Side-chain replacements in a nanobody against an acyl carrier protein

The target was the acyl carrier protein of Burkholderia pseudomallei: SASPAASPPQPGDAPAPARLHAYLRDKLSQVLKLPPERIETDASFASYGVDSIMAMALITALEKELGSLPKTLFFEHESIEELGEYLLERQGQERACHASNV

The starting nanobody, numbered sequentially along its chain, was: QVQLVESGGGLVQAGGSLKVSCAASGRTLSDLSVAWFRQAPGKEREFVSGIYRYGTIKYADSVKGRFTISRDNTKNTVSLQMDSLKPEDTAVYYCAAAEPSRTGLKKAEYMDYWGQGTQVTVSS

The two are predicted to dock like this:
Amino acid sequence: SASPAASPPQPGDAPAPARLHAYLRDKLSQVLKLPPERIETDASFASYGVDSIMAMALITALEKELGSLPKTLFFEHESIEELGEYLLERQGQERACHASNV
Amino acid sequence: QVQLVESGGGLVQAGGSLKVSCAASGRTLSDLSVAWFRQAPGKEREFVSGIYRYGTIKYADSVKGRFTISRDNTKNTVSLQMDSLKPEDTAVYYCAAAEPSRTGLKKAEYMDYWGQGTQVTVSS
């Protein structure tokens, strides 16, 4: 597949952290106007020049899909990887991996 | 009741290697965020490396490229392989763990459990 990170819902695909990292990379790509491959998941948001205006734009974009988020999100979590850990814990929905199939 | 016990500290020459390990009882470490902190005399306890519950790994800039953190779920341990050691790495190394939470690994005040520490001394 030419773009394996483009389809996160496939069974047996990348683990939940990897899918979330790809999602966040795409959101940052849209706000930063950079190709997703230029965005490293372990690099600090500050290294890409994320300022308070961009952080608010990112929060607004994320809230459309994830619900209310703290305004300090990009202060408390300095990289895609750290933000992903927070989002996984916040959801409390480990059941995304346990989709019911009775 | 969670207990963390560090081991593997000791005296080593500059340029040498040492591995410290943290074993836990009362809890599975893969269900926690686990971090190594260190404290040299007269200095604040500082973050060295950590592994989040979902597998994200972080290193302090001063150790990146020289230290490698790993988690062994079979032994319920988290280890820190320390290569290319320098005298400034001399410190007591503490294993710490936090319940699954929305806070990061880098601040000591976010840790719920602490080991007693193991001394690492790097001679020049």

All structures and outcomes here are computational predictions, untested by experiment.

The first mutant combined T56S and R102Y. The binder's Thr56, in CDR2, lay against target Glu81 and hydrogen-bonded to Glu85, while its Arg102, in CDR3, rested on target Tyr86. The predicted affinity fell far below that of the start, which remained the working design. No reliable pose emerged to show which replacement was responsible.

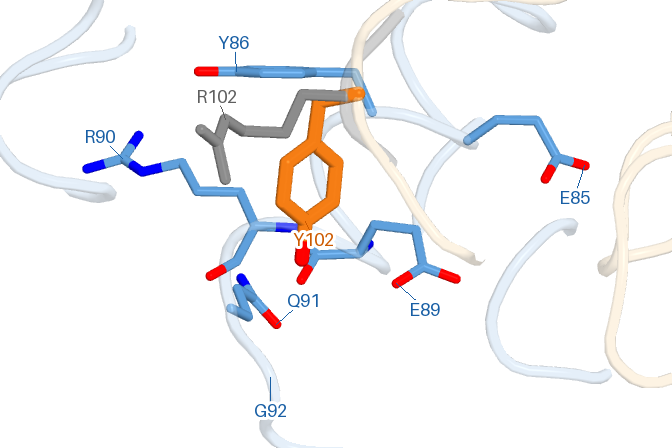
R102Y on the earlier pose near target Tyr86 and Glu89, with the old side chain gray, the new one orange and target residues blue. The close-ups each come from a single predicted structure, whose polar contacts are dashed; a bond that most other predictions lack is treated as absent in the text.

Y54F and T56V removed two CDR2 hydroxyls. Tyr54 lay against target Glu85, Leu88 and Glu89 and, like Thr56, hydrogen-bonded to Glu85. According to the prediction, the pair made the binder much worse at holding the target. Its placement was uncertain, but valine's inability to form a side-chain hydrogen bond may have contributed.

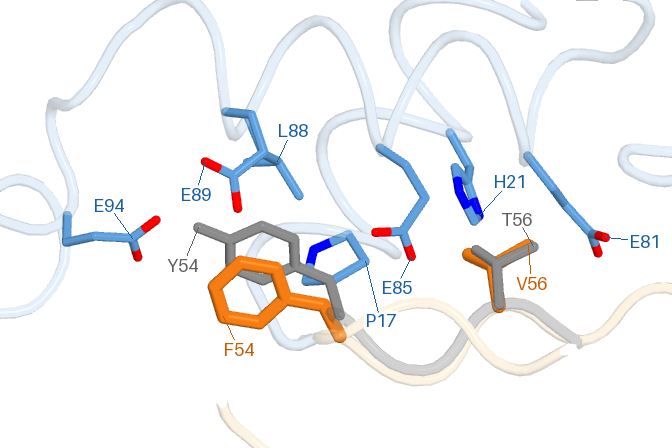
Y54F and T56V on the earlier pose, near target Glu81, Glu85 and Leu88.

Next came Y52P, G55A, K58L and S101L. In CDR2, Tyr52 touched target Glu82 and Glu85, the Gly55 backbone bonded to Glu85, and Lys58 formed a salt bridge with Glu82; Ser101 in CDR3 grazed target Glu89. This mutant was predicted to bind far less strongly than the working design. It had no settled pose, and proline may have distorted the loop.

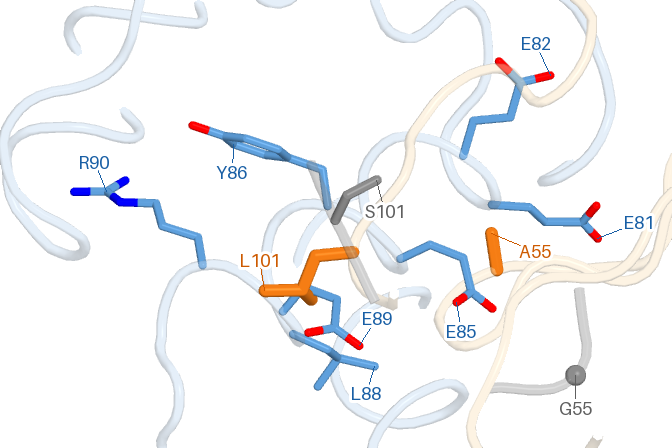
S101L and G55A on the earlier pose, near target Glu85 and Glu89.

K58S alone shortened the binder lysine that paired with target Glu82. The computed affinity exceeded that of the working design, and K58S was carried forward. Ser58 only brushed target Glu81, but the binder shifted. Its Gly55 and Thr56 lost their hydrogen bonds to target Glu85, while its Arg53 gained one through the backbone. Binder Tyr52 also reached target Glu81, and Thr56 reached target His21. The smaller residue probably allowed a fit worth more than the salt bridge.

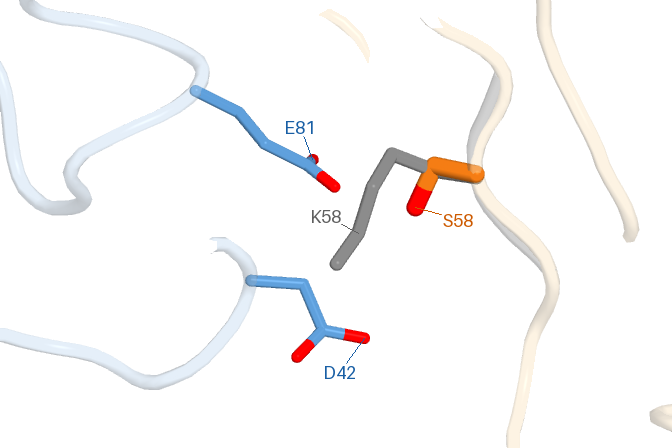
K58S near target Asp42 and Glu81, with the old binder laid onto the new pose.

Y52W, S58L, A98L and K107R followed. Tyr52 lay across target Glu81, Glu82 and Glu85, with Ser58 just reaching Glu81; in CDR3, Ala98 had no lasting contact and Lys107 paired with target Glu78. The replacements left the modelled binder much worse at holding the target. No dependable pose was found, though added bulk in CDR2 was a possible cause.

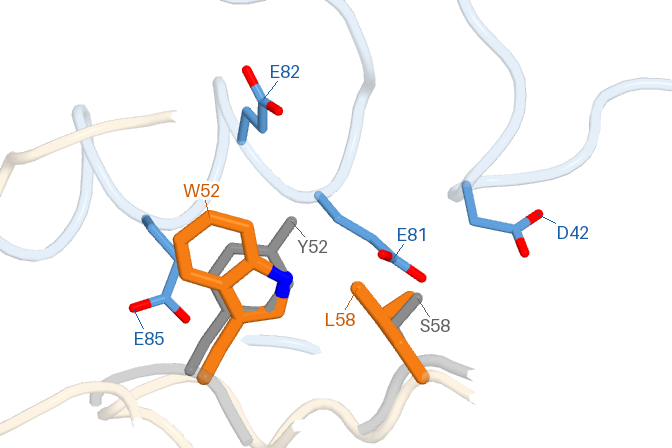
Y52W and S58L near target Asp42, Glu81, Glu82 and Glu85.

Another mutant carried L32F, Y52R, R102T and T103N. Leu32 in CDR1 and, by now, Arg102 lacked stable contacts. Tyr52 covered the three target glutamates, and Thr103 in CDR3 hydrogen-bonded to target His77 while touching Glu82, Glu85 and Tyr86. Predicted binding was far weaker than for the working design. The pose was unresolved, but losing the ring at 52 or the threonine at 103 may have mattered.

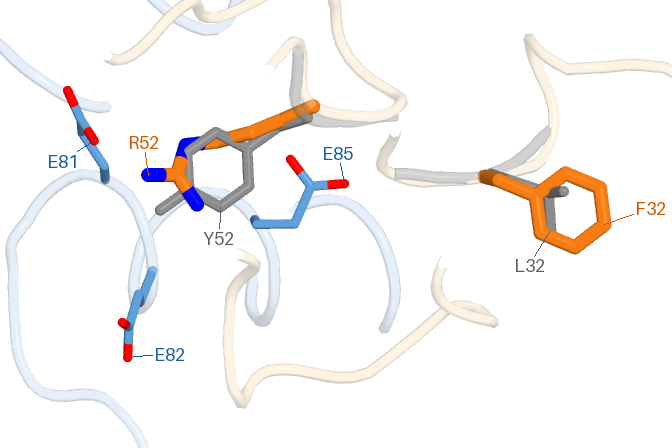
Y52R and L32F on the earlier pose, with target Glu81, Glu82 and Glu85.

Y52F and K106R changed the same tyrosine and a CDR3 lysine that grazed target Asp42 and Glu81. The predicted affinity surpassed that of the working design, and both were kept. Phe52 retained the contacts with target Glu81, Glu82 and Glu85, suggesting that the hydroxyl was dispensable. Arg106 formed salt bridges with target Asp42 and Glu81, although binder Asp61 now approached the like-charged Asp42. Arginine's longer reach plausibly helped, but neither replacement was tested alone.

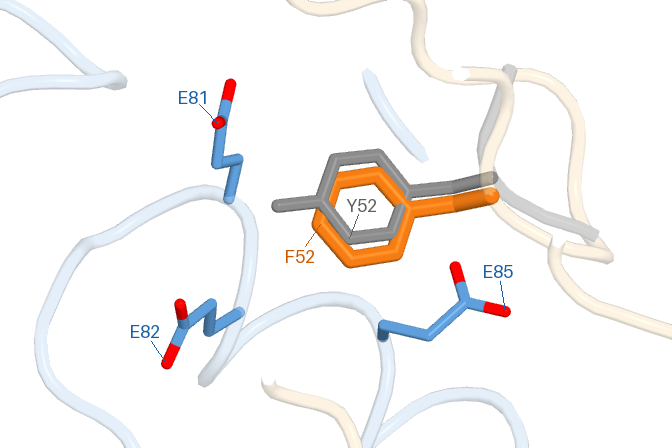
Y52F beside target Glu81, Glu82 and Glu85.

Y54F was then paired with Y59D. Tyr54 now hydrogen-bonded to target Glu89 as well as Glu85, and Tyr59 in CDR2 skimmed target Asp42. By the prediction, the pair greatly weakened the binder's hold. There was no trustworthy pose, but losing the hydroxyl and placing an acid near Asp42 could each have been costly.

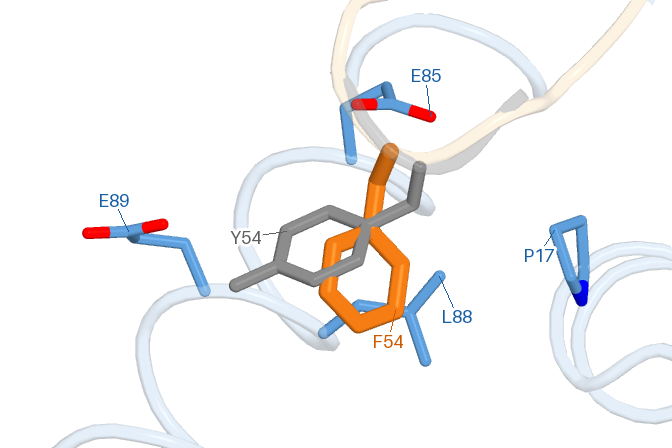
Y54F beside target Pro17, Glu85, Leu88 and Glu89.

F52N and S58G replaced the binder's ring over the glutamates and a serine that now hydrogen-bonded to target Glu81. The mutant was expected to bind far less strongly than the working design. It could not be placed reliably, perhaps because both the ring's surface and the serine's hydroxyl were gone.

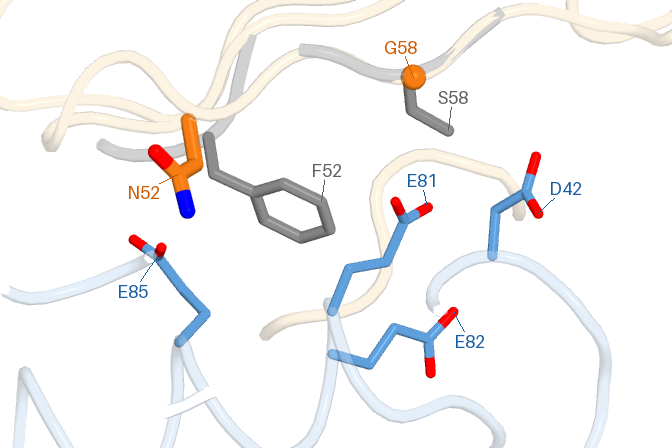
F52N and S58G on the earlier pose, near target Glu81, Glu82 and Glu85.

R53Y, Y54K, T103G and G104R spanned two loops. Arg53 formed a salt bridge and Tyr54 a hydrogen bond with target Glu89. Thr103 bonded to target His77 and the backbone of Glu82, a residue that Gly104 only brushed. The computed affinity trailed far behind that of the working design. The geometry was uncertain, but removing three well-connected side chains was a likely cause.

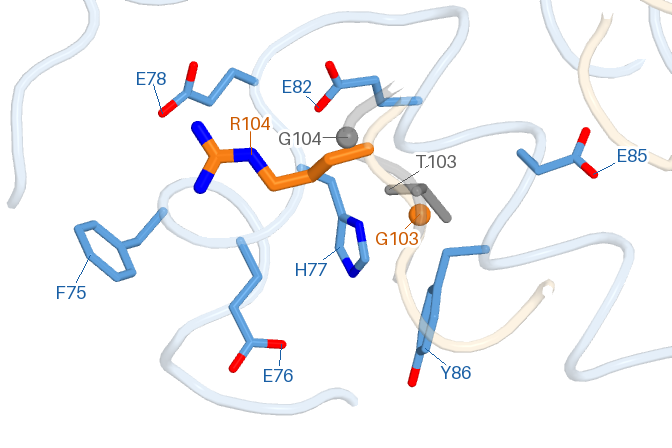
T103G and G104R on the earlier pose, near target His77, Glu78 and Glu82.

F52N returned alongside T56Y, altering the ring over the target glutamates and the threonine against target His21. According to the prediction, the binder became much worse at holding the target. It adopted a different pose, with Asn52 bonded to target Glu65 and Tyr56 against target Leu20, Leu66, Leu87 and Gln91. The pair apparently no longer suited the original site.

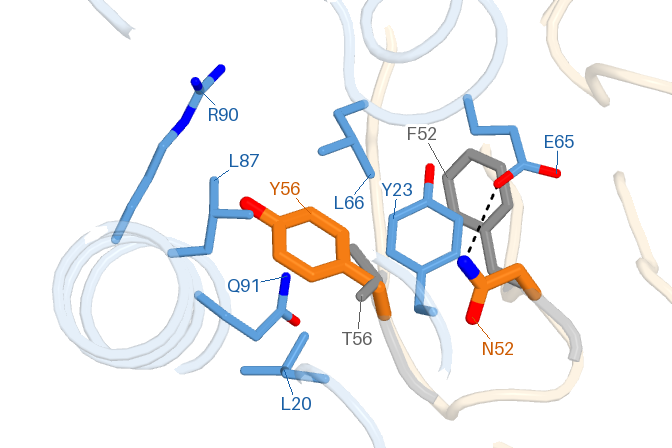
T56Y and F52N near target Leu20, Glu65 and Leu66, with the old binder laid onto the new pose.

F52V, Y54I, T56I and T103H came together. Phe52 and Tyr54 both rested on target Glu85, Thr56 on target His21, and Thr103 on target His77. Modelled binding was far weaker than for the working design. No clear pose resulted; the branched aliphatic residues may have been poor substitutes for flat rings, or histidine too large at 103.

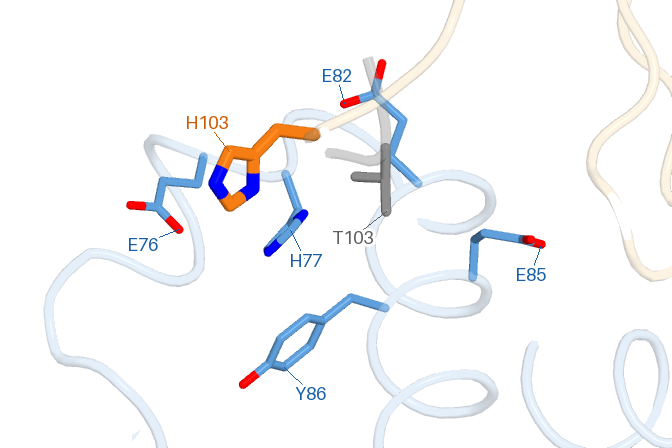
T103H on the earlier pose, near target His77, Glu82 and Tyr86.

The next mutant held Y54I, Y59E, P100I and L105D. Tyr54 and CDR3's Pro100 met target Glu89, while Tyr59 and Leu105 lightly touched target Asp42 and Glu82, respectively. Its predicted affinity lay far below that of the working design. Its position was undetermined, but the acidic target surface may have repelled the new carboxylates.

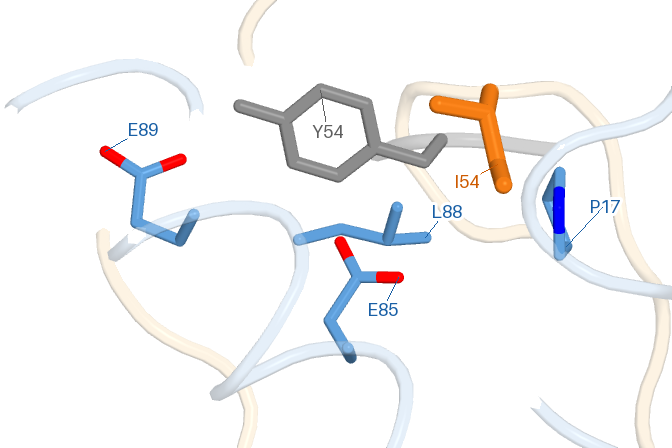
Y54I on the earlier pose, near target Glu85, Leu88 and Glu89.

L32F, A98L, G104R and K107R were then combined. Leu32 and Ala98 had no persistent contacts, Gly104 grazed target Glu82, and Lys107 paired with target Glu78. According to the prediction, this set made the binder better at holding the target, and all four entered the working design. Arg104 hydrogen-bonded to the backbone of target Phe75 and lay against Glu76, Glu78 and Glu82. Arg107 kept the salt bridge, while Phe32 and Leu98 gained no stable contact. Arg104 was thus the likeliest contributor, though it was not isolated. All four had appeared in poorly performing mutants, so a setback for a group need not rule out its members.

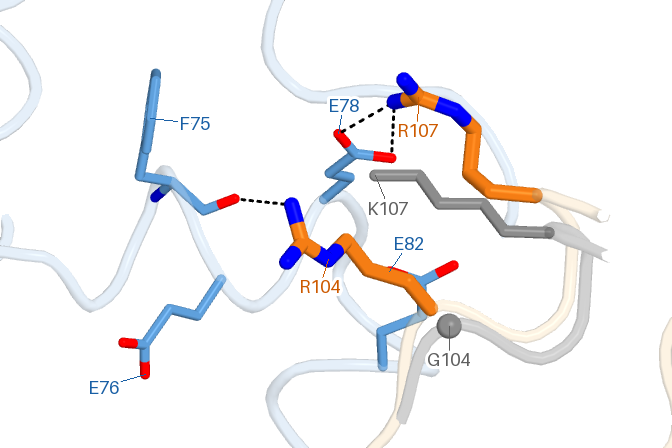
G104R and K107R beside target Phe75, Glu76, Glu78 and Glu82.

S101N and T103I changed a serine that skimmed target His77, Tyr86 and Glu89, and the threonine bonded to target His77 and Glu82. The mutant was predicted to bind far less strongly than the working design. Asn101 made no lasting contact, and Ile103 still touched His77 and Glu82 but formed neither hydrogen bond. Binder Arg104 gained salt bridges, while Phe52 and Thr56 lost some packing. The missing threonine hydroxyl was a plausible cause.

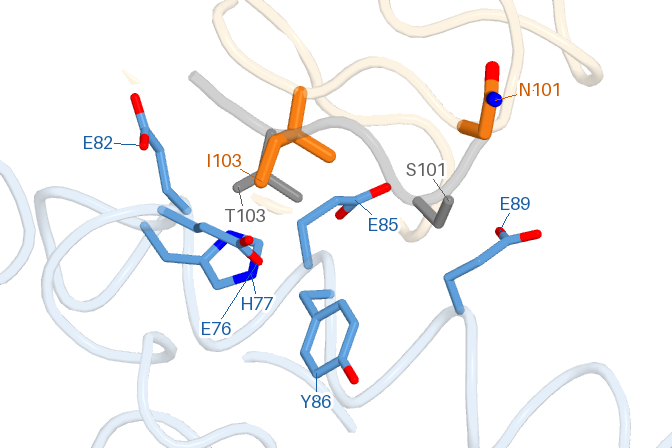
T103I and S101N near target His77, Glu82, Tyr86 and Glu89.

T103R and R106D replaced that same threonine and the arginine paired with target Asp42. The computed affinity fell well short of the working design's, a large loss. Without a firm pose, crowding at 103 and charge repulsion at 106 remained conjectures.

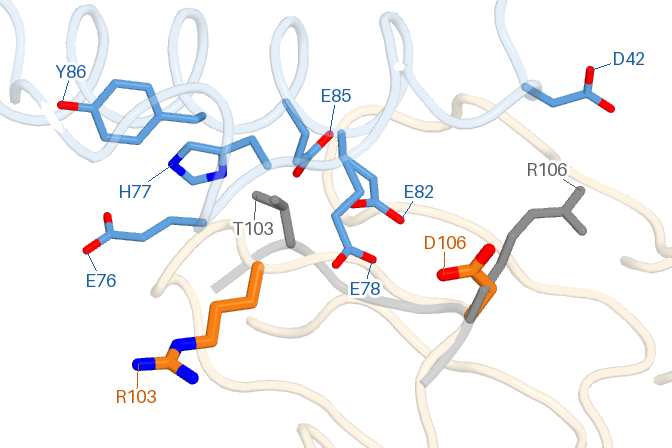
T103R and R106D on the earlier pose, near target Asp42, His77 and Glu82.

S33A, Y54I, S58G and Y59V were tried together. Ser33 in CDR1 brushed target Glu85 and Tyr59 brushed target Asp42, while Tyr54 and Ser58 hydrogen-bonded to target Glu89 and Glu81, respectively. The prediction made this binder much worse at holding the target. Ile54 touched target Glu85 and Leu88 without hydrogen bonds, Gly58 only grazed Glu81, Ala33 lost its contact, and Val59 still brushed Asp42. Binder Thr56 also left target His21 and Glu81. These losses probably outweighed new salt bridges from binder Arg104 and Arg106.

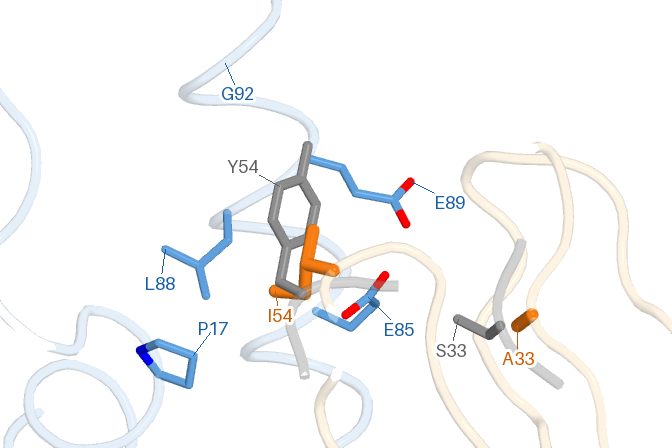
Y54I and S33A near target Glu85, Leu88 and Glu89.

The best design overall, predicted to bind far more strongly than the start, carried L32F, Y52F, K58S, A98L, G104R, K106R and K107R: QVQLVESGGGLVQAGGSLKVSCAASGRTLSDFSVAWFRQAPGKEREFVSGIFRYGTISYADSVKGRFTISRDNTKNTVSLQMDSLKPEDTAVYYCAALEPSRTRLRRAEYMDYWGQGTQVTVSS

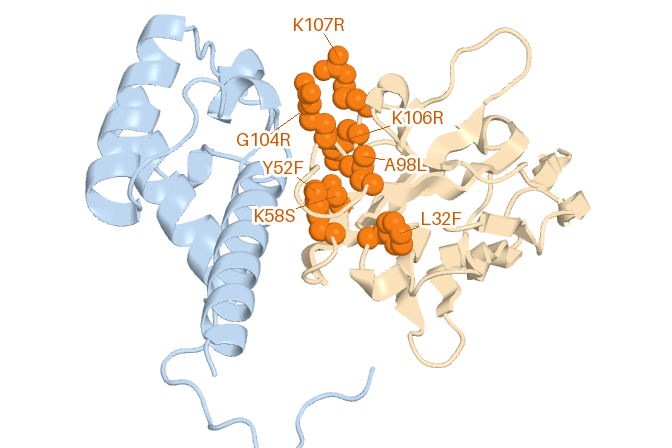
The final complex, with the target pale blue, the binder pale orange and side chains that differ from the start as orange spheres.

Against this acidic, largely helical site, the predictions favored an interface carried by CDR2 and CDR3. In CDR2, they favored phenylalanine at 52 across target Glu81, Glu82 and Glu85, arginine at 53 and tyrosine at 54 engaging target Glu85 and Glu89, threonine at 56 against target His21, and a small serine at 58 bonded to target Glu81. In CDR3, they favored proline at 100 against target Glu89, threonine at 103 bonded to target His77 and the Glu82 backbone, and arginines at 104, 106 and 107 reaching the target's Phe75 backbone, Asp42 and Glu78, respectively.

They disfavored mutants that added acids at binder positions 59, 105 or 106, removed or enlarged the ring at 52, or replaced Tyr54, Thr56 or Thr103. Positive charge alone was not enough, since mutants with basic residues at 52, 54 or 103 also fared poorly. Only K58S was tested by itself, so the other preferences were inferred from combined replacements and modelled contacts.